How does an antibody grip a helical surface where positive charges, negative charges and hydrophobic side chains lie side by side? Charged groups need partners to make up for the water they lose, while nonpolar patches need a close fit. The target here is an Mth938-like domain-containing protein from Streptomyces subrutilus, and the binder is an antibody Fv. All structures and binding outcomes are computed from modelled interfaces, not measured.

Target sequence: MEVEGIAPGKDFVLYPGGGHAWDRAVHGTRHSPGIQPGDVRELLGRGIGVVVLGLGMQRRLHVAPTALELLREAGVRVHADETRAAVGIYPAVAAGPRPVGALFHSTC

Starting design, the first lead: VH: EVQLVESGGGLVQPGGSLRLSCAASGFKLIVFEMHWVRQAPGKGLEWVASIDADMDDTSYADSVKGRFTISADTSKNTAYLQMNSLRAEDTAVYYCARERNHFPGYWGQGTLVTVSS VL: DIQMTQSPSSLSASVGDRVTITCRASQSIEVFLAWYQQKPGKAPKLLIYSASNLASGVPSRFSGSRSGTDFTLTISSLQPEDFATYYCQQAASSTPTFGQGTKVEIK

Folding the sequences together gives this model.
């Protein structure tokens, strides 16, 4: 995975074997309260066991408490950090035993 | 422990109305999608409706659109199914279910609705 | 709506048999498929989610697989408690639909 692979102004959903653009408008996702349960439901339906959350280059994006509870109840491990750090750890997490998903927010 | 208890089923005449309740415990209803699924006697499962109470986002099967309304009262941790203009083909056991890994995965024991003259 | 076609509608088997049940989607649903078990008078129980993931507490003799739009539930060695009706369900759309069911009966 390229450290500079995230283009400024683009948001991504990643999962085993694929990915697509993440449209944060679909669930009304704002910096606060942040990532919504709806944002992670696709990844849950894909059967991931670990998620890497890139919260923007300045870490302004939060994770809603309801989204964290949904992930916890599903048994999904969560790694959350500013996006460059999150992208940096993604290959190691992907090499692990759990199917990995990601939500990467590339801007603030 | 996740528990879902349906209530409000009974005998009702065609054209009548009935309100089902799904009392949830062991989790906060606002976190999870909730579903209603029905099963007519001797038949298979039919998805009816779902709600994300946090986003107030609802979906309905075509067979019930315009007649049924799913709702939630997060302060009572309870989901509801308001059923209007009932028909004989609505006769079924109605289950409520909470999502589990995106799919309906925790189920109540169901409540019987009979629509008959 | 996405149609889910299960086959067979019923089957007879003996304890110890390998049982397979198939479900075909009318269009791509990727991996968004679950399998349920239902015994008479009881609520359905989630067995498999996301095509191949075993739900917590489900015995390892159950497995799921996918080839394109064809999905298979396999019971590797049928046990007495496995005689039940099995349903698939897609959750790729906002209107999730069930297959018609497969009744597994004792031979």
């Amino acid at each position: 995975m390229e450290v500079e692979g995230i283009a400024p102004g683009k948001d991504f959903v990643l999962y085993p074997g694929g990915g697509h653009a993440w449209d944060r408008a679909v669930h009304g996702t704002r910096h606060s309260p942040g990532i919504q349960p709806g944002d992670v439901r696709e990844l849950l339906g894909r059967g991931i066991g670990v998620v890497v959350l890139g919260l923007g280059m300045q870490r302004r994006l939060h994770v809603a408490p309801t989204a964290l509870e949904l992930l916890r109840e599903a048994g999904v491990r969560v790694h959350a950090d500013e996006t460059r750090a999150a992208v940096g750890i993604y290959p190691a997490v992907a090499a692990g035993p759990r199917p990995v998903g990601a939500l990467f927010h590339s801007t603030c | 422990e996740v528990q879902l208890v349906e209530s409000g089923g009974g005998l009702v005449q065609p054209g009548g109305s009935l309100r089902l309740s799904c009392a949830a415990s062991g989790f906060k209803l606002i976190v999870f999608e909730m579903h209603w699924v029905r099963q007519a006697p001797g038949k298979g499962l039919e998805w009816v409706a779902s709600i994300d109470a946090d986003m107030d986002d609802t979906s309905y099967a075509d067979s019930v659109k315009g007649r049924f309304t799913i709702s939630a009262d997060t302060s009572k941790n309870t989901a509801y199914l308001q059923m209007n203009s009932l028909r004989a083909e609505d006769t079924a056991v109605y289950y409520c279910a909470r999502e589990r890994n995106h799919f309906p995965g925790y189920w109540g024991q169901g409540t019987l609705v009979t629509v008959s003259s | 709506d996405i149609q889910m076609t299960q086959s067979p509608s019923s089957l007879s088997a003996s304890v110890g048999d390998r049982v397979t049940i198939t479900c075909r989607a009318s269009q791509s649903i990727e991996v968004f498929l679950a399998w349920y078990q239902q015994k008479p008078g009881k609520a359905p129980k989630l067995l498999i989610y996301s095509a191949s993931n075993l739900a917590s507490g489900v015995p390892s003799r159950f497995s799921g697989s996918r080839s394109g739009t064809d999905f298979t539930l396999t019971i590797s060695s049928l046990q007495p408690e496995d005689f039940a009706t099995y349903y698939c369900q897609q959750a790729a759309s906002s209107t999730p639909t069930f297959g018609q069911g497969t009744k597994v009966e004792i031979k």

Numbering is sequential along each chain. Binder residues carry VH or VL, and all others belong to the target.

## Trial 1

A variant with VH D52N, D54R and R98L plus VL V31P should bind better than the current lead. Agree or disagree?

Disagree; it is predicted to bind far worse, and no reliable pose emerges. In the lead, VH D52 and VH R98 form salt bridges with R41 and E73, VH D54 hydrogen-bonds to T66, and VL V31 rests against R46. Removing those charge pairs while adding an arginine near R41 may be too disruptive.

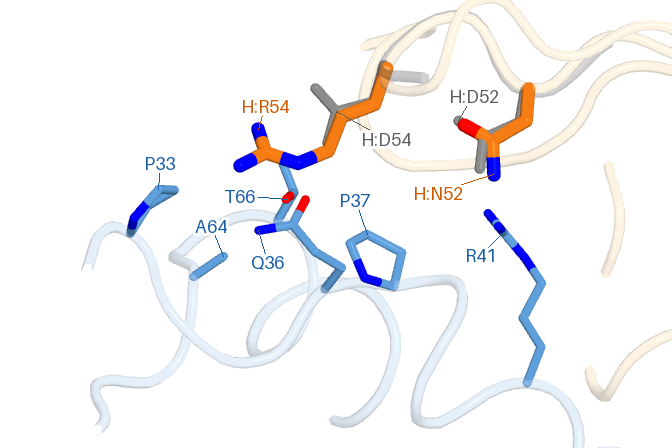
VH D54R and D52N overlaid on the earlier pose near P37, R41 and T66, with old side chains gray, new ones orange and target residues blue. Throughout, dashed lines are the polar contacts of just the one model drawn; some don't hold up in repeat predictions, and the text doesn't count them.

## Trial 2

Would you expect VH V31I and F32I with VL E30M and Y49L to raise affinity, lower it or leave it unchanged?

Predicted affinity falls sharply, and the placement becomes uncertain. In CDR-H1, VH V31 and VH F32 cover the helix bearing L70, which isoleucines may fit poorly. Methionine also cannot keep the salt bridge from VL E30 to R46. Framework residue VL Y49 only grazes G47.

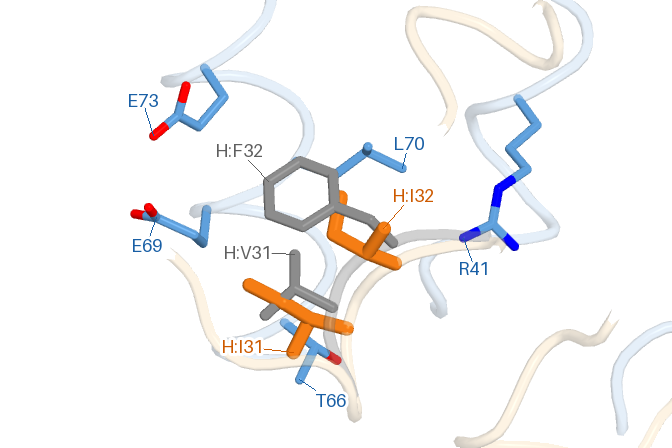
VH V31I and F32I overlaid on the earlier pose near E69, L70 and E73.

## Trial 3

Is binding enhanced by VH E33I, D52N and N101S with VL V31L?

No, predicted binding is essentially unaltered, and the lead stays. VH I33 lies against R41 as the glutamate did, and VH S101, like the asparagine, only brushes L44, G45 and A74. VH N52 gives up the salt bridge to R41, and VL L31 loosens contact with R46. Those interactions appear dispensable in this combination.

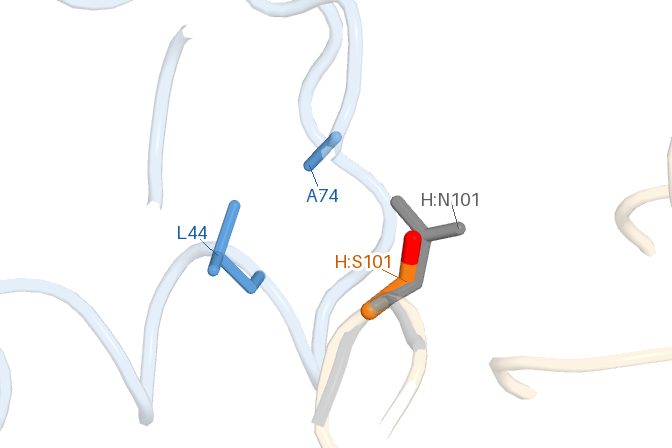
VH N101S beside L44 and A74.

## Trial 4

VH N101R alone should make a better binder than the current lead. Agree or disagree?

Agree; it is predicted to bind better and becomes the current lead. Where asparagine hardly reached the target, this CDR-H3 arginine packs against L44 and A74 and hydrogen-bonds to the backbone of I48 and A74. Its length and hydrogen-bond donors probably suit these backbone carbonyls. The gain comes despite VH H102 losing contact with L44 and VL N53 losing its hydrogen bond to G47.

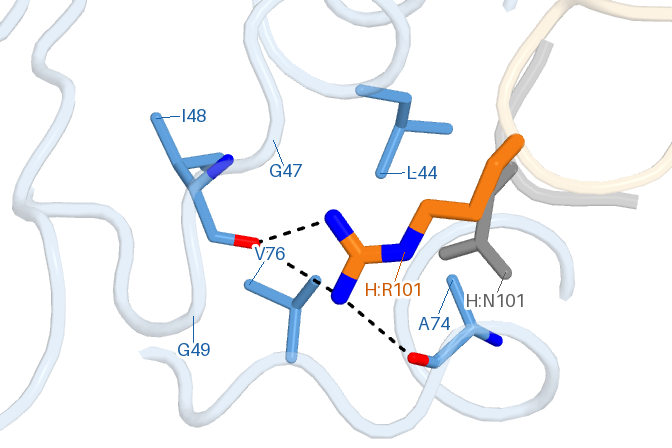
VH N101R among L44, I48 and A74.

## Trial 5

Are VH I30V and E99D with VL E30T and F32I affinity-enhancing, affinity-reducing or neutral?

Strongly affinity-reducing, by prediction, with no dependable pose. VH I30 only skims T66, but VH E99 and VL E30 pair with R41 and R46, and VL F32 covers E42, G45 and R46. A shorter acid, a lost charge or a missing ring could each contribute.

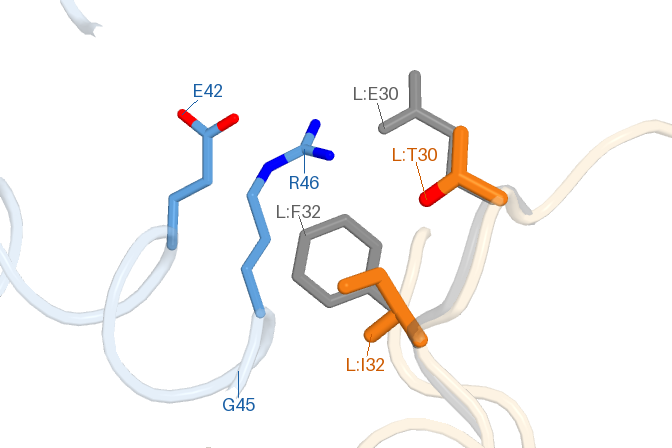
VL F32I and E30T overlaid on the earlier pose near E42, G45 and R46.

## Trial 6

Do VH V31I and R101Y with VL V31N and F32Y improve binding?

No, predicted binding is greatly diminished, and the pose is unresolved. Tyrosine is unlikely to reproduce the backbone hydrogen bonds of VH R101. The other replacements alter packing against L70 and R46, so the cause cannot be singled out.

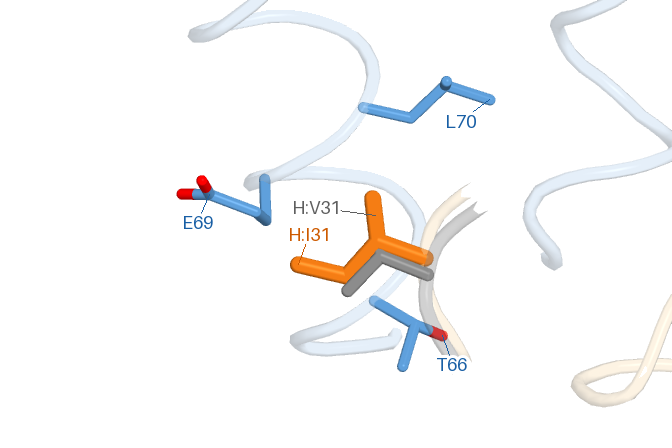
VH V31I overlaid on the earlier pose near T66, E69 and L70.

## Trial 7

VH D52Y, M55S and E99Y with VL Y49Q should outperform the current lead. Agree or disagree?

Disagree; modelled binding is far worse, without a credible pose. Both acids that pair with R41 become bulky, neutral rings, plausibly crowding it and leaving its charge unmatched. Serine also shortens VH M55, which lies against H27 and Q36, while VL Y49 has little contact to lose.

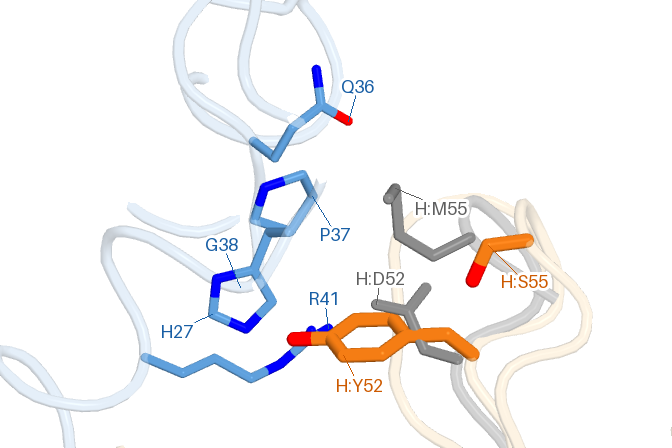
VH M55S and D52Y overlaid on the earlier pose near H27, Q36 and R41.

## Trial 8

How would you classify the effect on affinity of VH E33L and R98H with VL F32H and S50Y?

It is a large predicted reduction, and no firm pose is found. VH S-to-target packing aside, the likely trouble is reach and bulk: histidine is shorter than VH R98, which pairs with E73, and tyrosine is much larger than VL S50, which hydrogen-bonds to the backbone of G45 and G47. The residues packing against R41 and R46, VH E33 and VL F32, change as well.

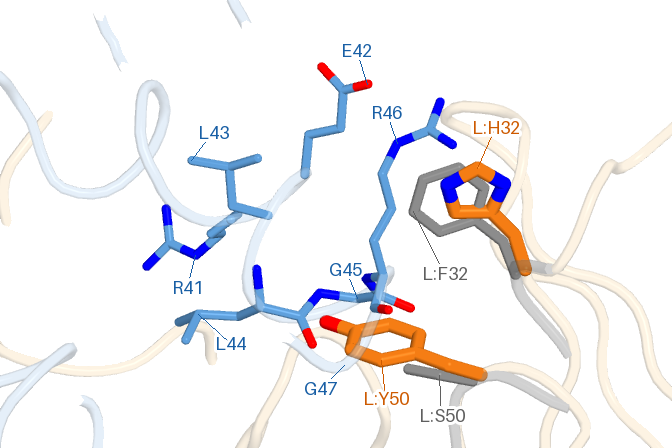
VL S50Y and F32H overlaid on the earlier pose near G45, R46 and G47.

## Trial 9

Is binding strengthened by VH V31P and F103L?

No, it is predicted to be much weaker, with the pose in doubt. VH V31 packs against T66, E69 and L70, and its backbone hydrogen-bonds to R41. Proline may distort that stretch of loop. VH F103 scarcely meets G45, though it could help shape CDR-H3.

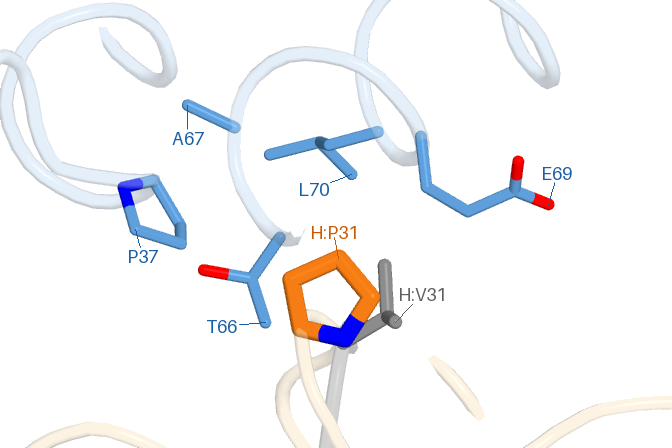
VH V31P overlaid on the earlier pose near T66, E69 and L70.

## Trial 10

VL F32Y alone should improve on the current lead. Agree or disagree?

Disagree; predicted binding is far worse, and no trustworthy pose remains. This CDR-L1 phenylalanine sits against E42, G45 and R46, and tyrosine adds only a hydroxyl. There may be no room or partner for it, although the contacts do not settle why. This replacement alone could account for trial 6.

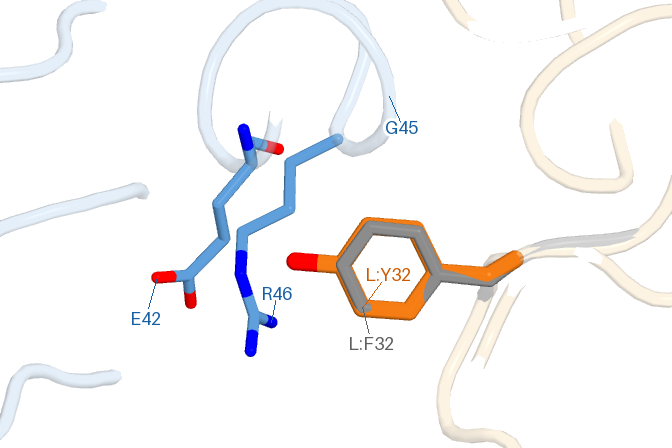
VL F32Y overlaid on the earlier pose near E42, G45 and R46.

## Trial 11

Do VH D54Y and H102V count as affinity-enhancing, affinity-reducing or neutral?

Affinity-enhancing, by prediction, and both join the current lead. In CDR-H2, VH Y54 trades the aspartate's hydrogen bond to T66 for one to Q36 and packs against Q36, P37 and T66. VH V102 keeps contact with G45 and adds R41, while VH E33 gains a salt bridge to R41. Broader packing probably helps, but the replacements share the credit.

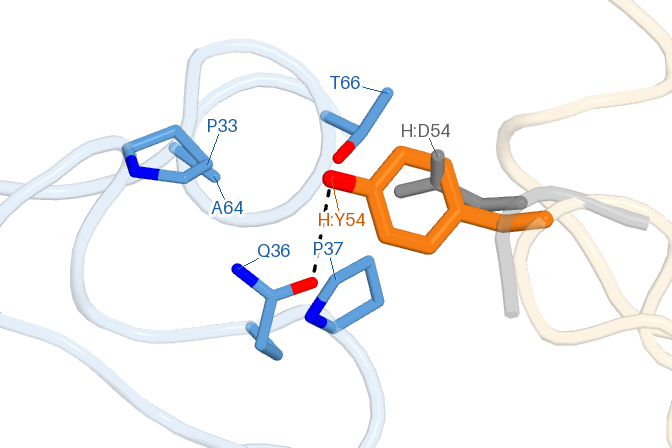
VH D54Y beside Q36, P37 and T66.

## Trial 12

Is binding enhanced by VH D52H and V102K with VL E30L and N53G?

No, computed binding drops steeply, leaving no convincing pose. The acids VH D52 and VL E30, partners of R41 and R46, disappear, and lysine brings positive charge beside R41. Poorer charge matching is a likely cause. VL N53 makes only marginal contact with G47.

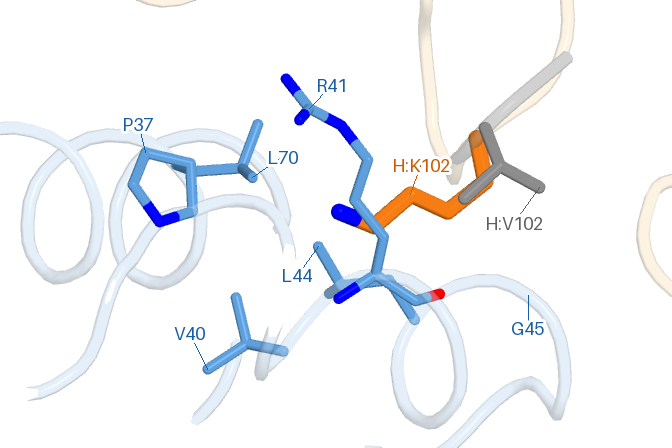
VH V102K overlaid on the earlier pose near R41, L44 and G45.

## Trial 13

VH R98K and E99D with VL V31H and N53D should bind better than the current lead. Agree or disagree?

Disagree; the prediction is far worse, with no settled pose. The VH replacements keep their charges but shorten the side chains bridging to E73 and R41, so reach may matter. The VL replacements, beside R46 and G47, could also be responsible.

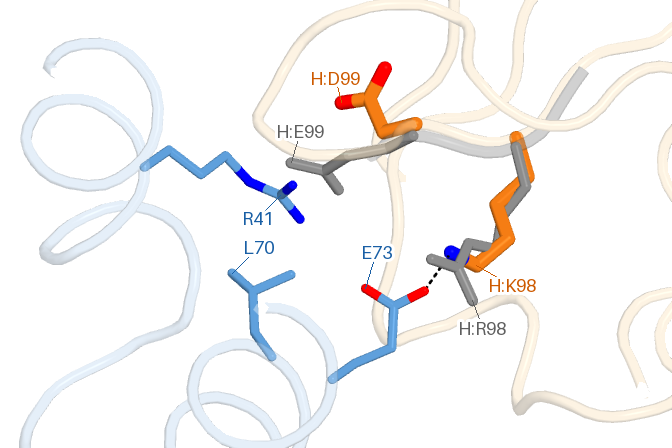
VH E99D and R98K with R41, L70 and E73.

## Trial 14

Do VH E33M, D52N and E99D with VL S50T raise affinity, lower it or make no difference?

They lower predicted affinity greatly, and the pose is unreliable. Every acid paired with R41 is removed or shortened. Trial 3 tolerates losing the acids at VH 33 and 52, so suspicion leans toward VH E99D, or toward VL S50T adding a methyl group beside the G45 and G47 backbone.

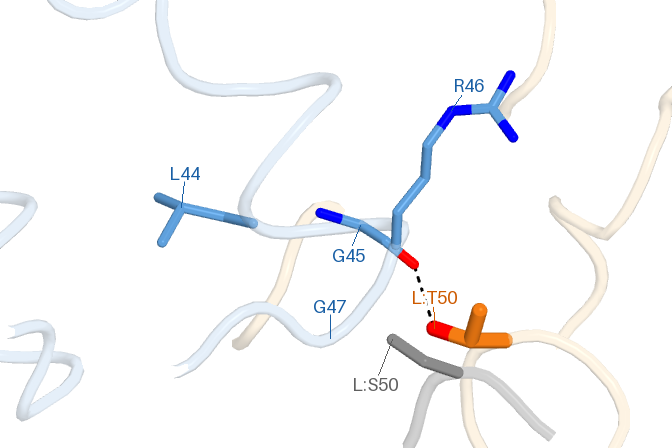
VL S50T beside G45, R46 and G47.

## Trial 15

Do VH F32Y, E33Q, M55Q and P104L enhance binding?

Yes, predicted binding improves, and all are carried forward. VH Y32 keeps the packing on L70 and E73 and adds a hydrogen bond to E69. VH Q33 stays against R41 without the salt bridge, VH Q55 only grazes H27 and Q36, and VH 104 has no lasting contact before or after. VH V102 loses G45, but VH R100 now engages E73 through packing, a salt bridge and a backbone hydrogen bond. The new bonds to E69 and E73 may explain the gain, though no replacement is isolated.

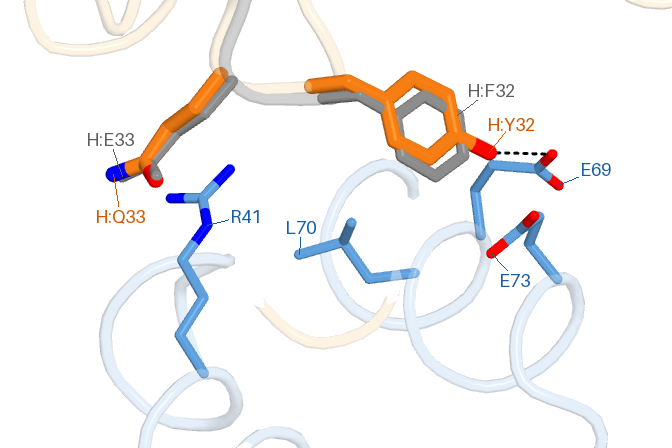
VH F32Y and E33Q with R41, E69, L70 and E73.

## What the target wants

The best design combines VH F32Y, E33Q, D54Y, M55Q, N101R, H102V and P104L. It has a confidently modelled interface and is predicted to bind far better than the start.

Final sequence: VH: EVQLVESGGGLVQPGGSLRLSCAASGFKLIVYQMHWVRQAPGKGLEWVASIDAYQDDTSYADSVKGRFTISADTSKNTAYLQMNSLRAEDTAVYYCARERRVFLGYWGQGTLVTVSS VL: DIQMTQSPSSLSASVGDRVTITCRASQSIEVFLAWYQQKPGKAPKLLIYSASNLASGVPSRFSGSRSGTDFTLTISSLQPEDFATYYCQQAASSTPTFGQGTKVEIK

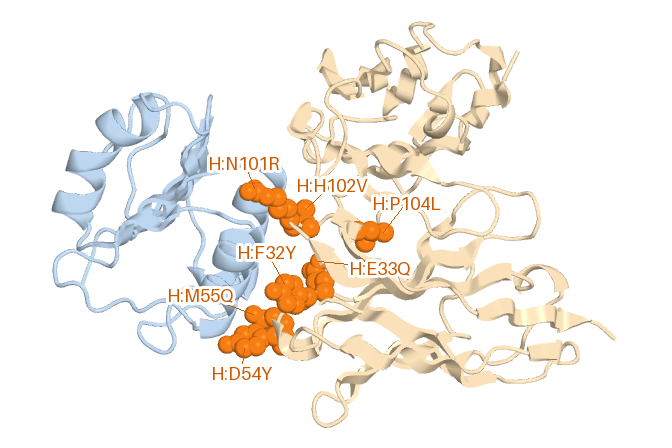
The final complex, with the target pale blue, the binder pale orange and side chains that differ from the start as orange spheres.

The predictions favor acids facing the target's arginines: VH E99 and the more dispensable VH D52 at R41, and VL E30 at R46. They favor arginines at VH 98 and 100 for E73, and at VH 101 for the backbone around L44, I48 and A74, the only gain traced to one replacement. Tyrosines at VH 32 and 54 combine packing with hydrogen bonds to E69 and Q36. Compact residues fit at VH V31 against L70, VH V102 against R41, and VL S50 against the G45 and G47 backbone.

The clearest thing to avoid is tyrosine in place of VL F32. Shortening or removing the charged side chains at VH 98, VH 99 and VL 30, adding positive charge near R41, and altering VH V31 or VL S50 also accompany large predicted losses, but only ever alongside other replacements.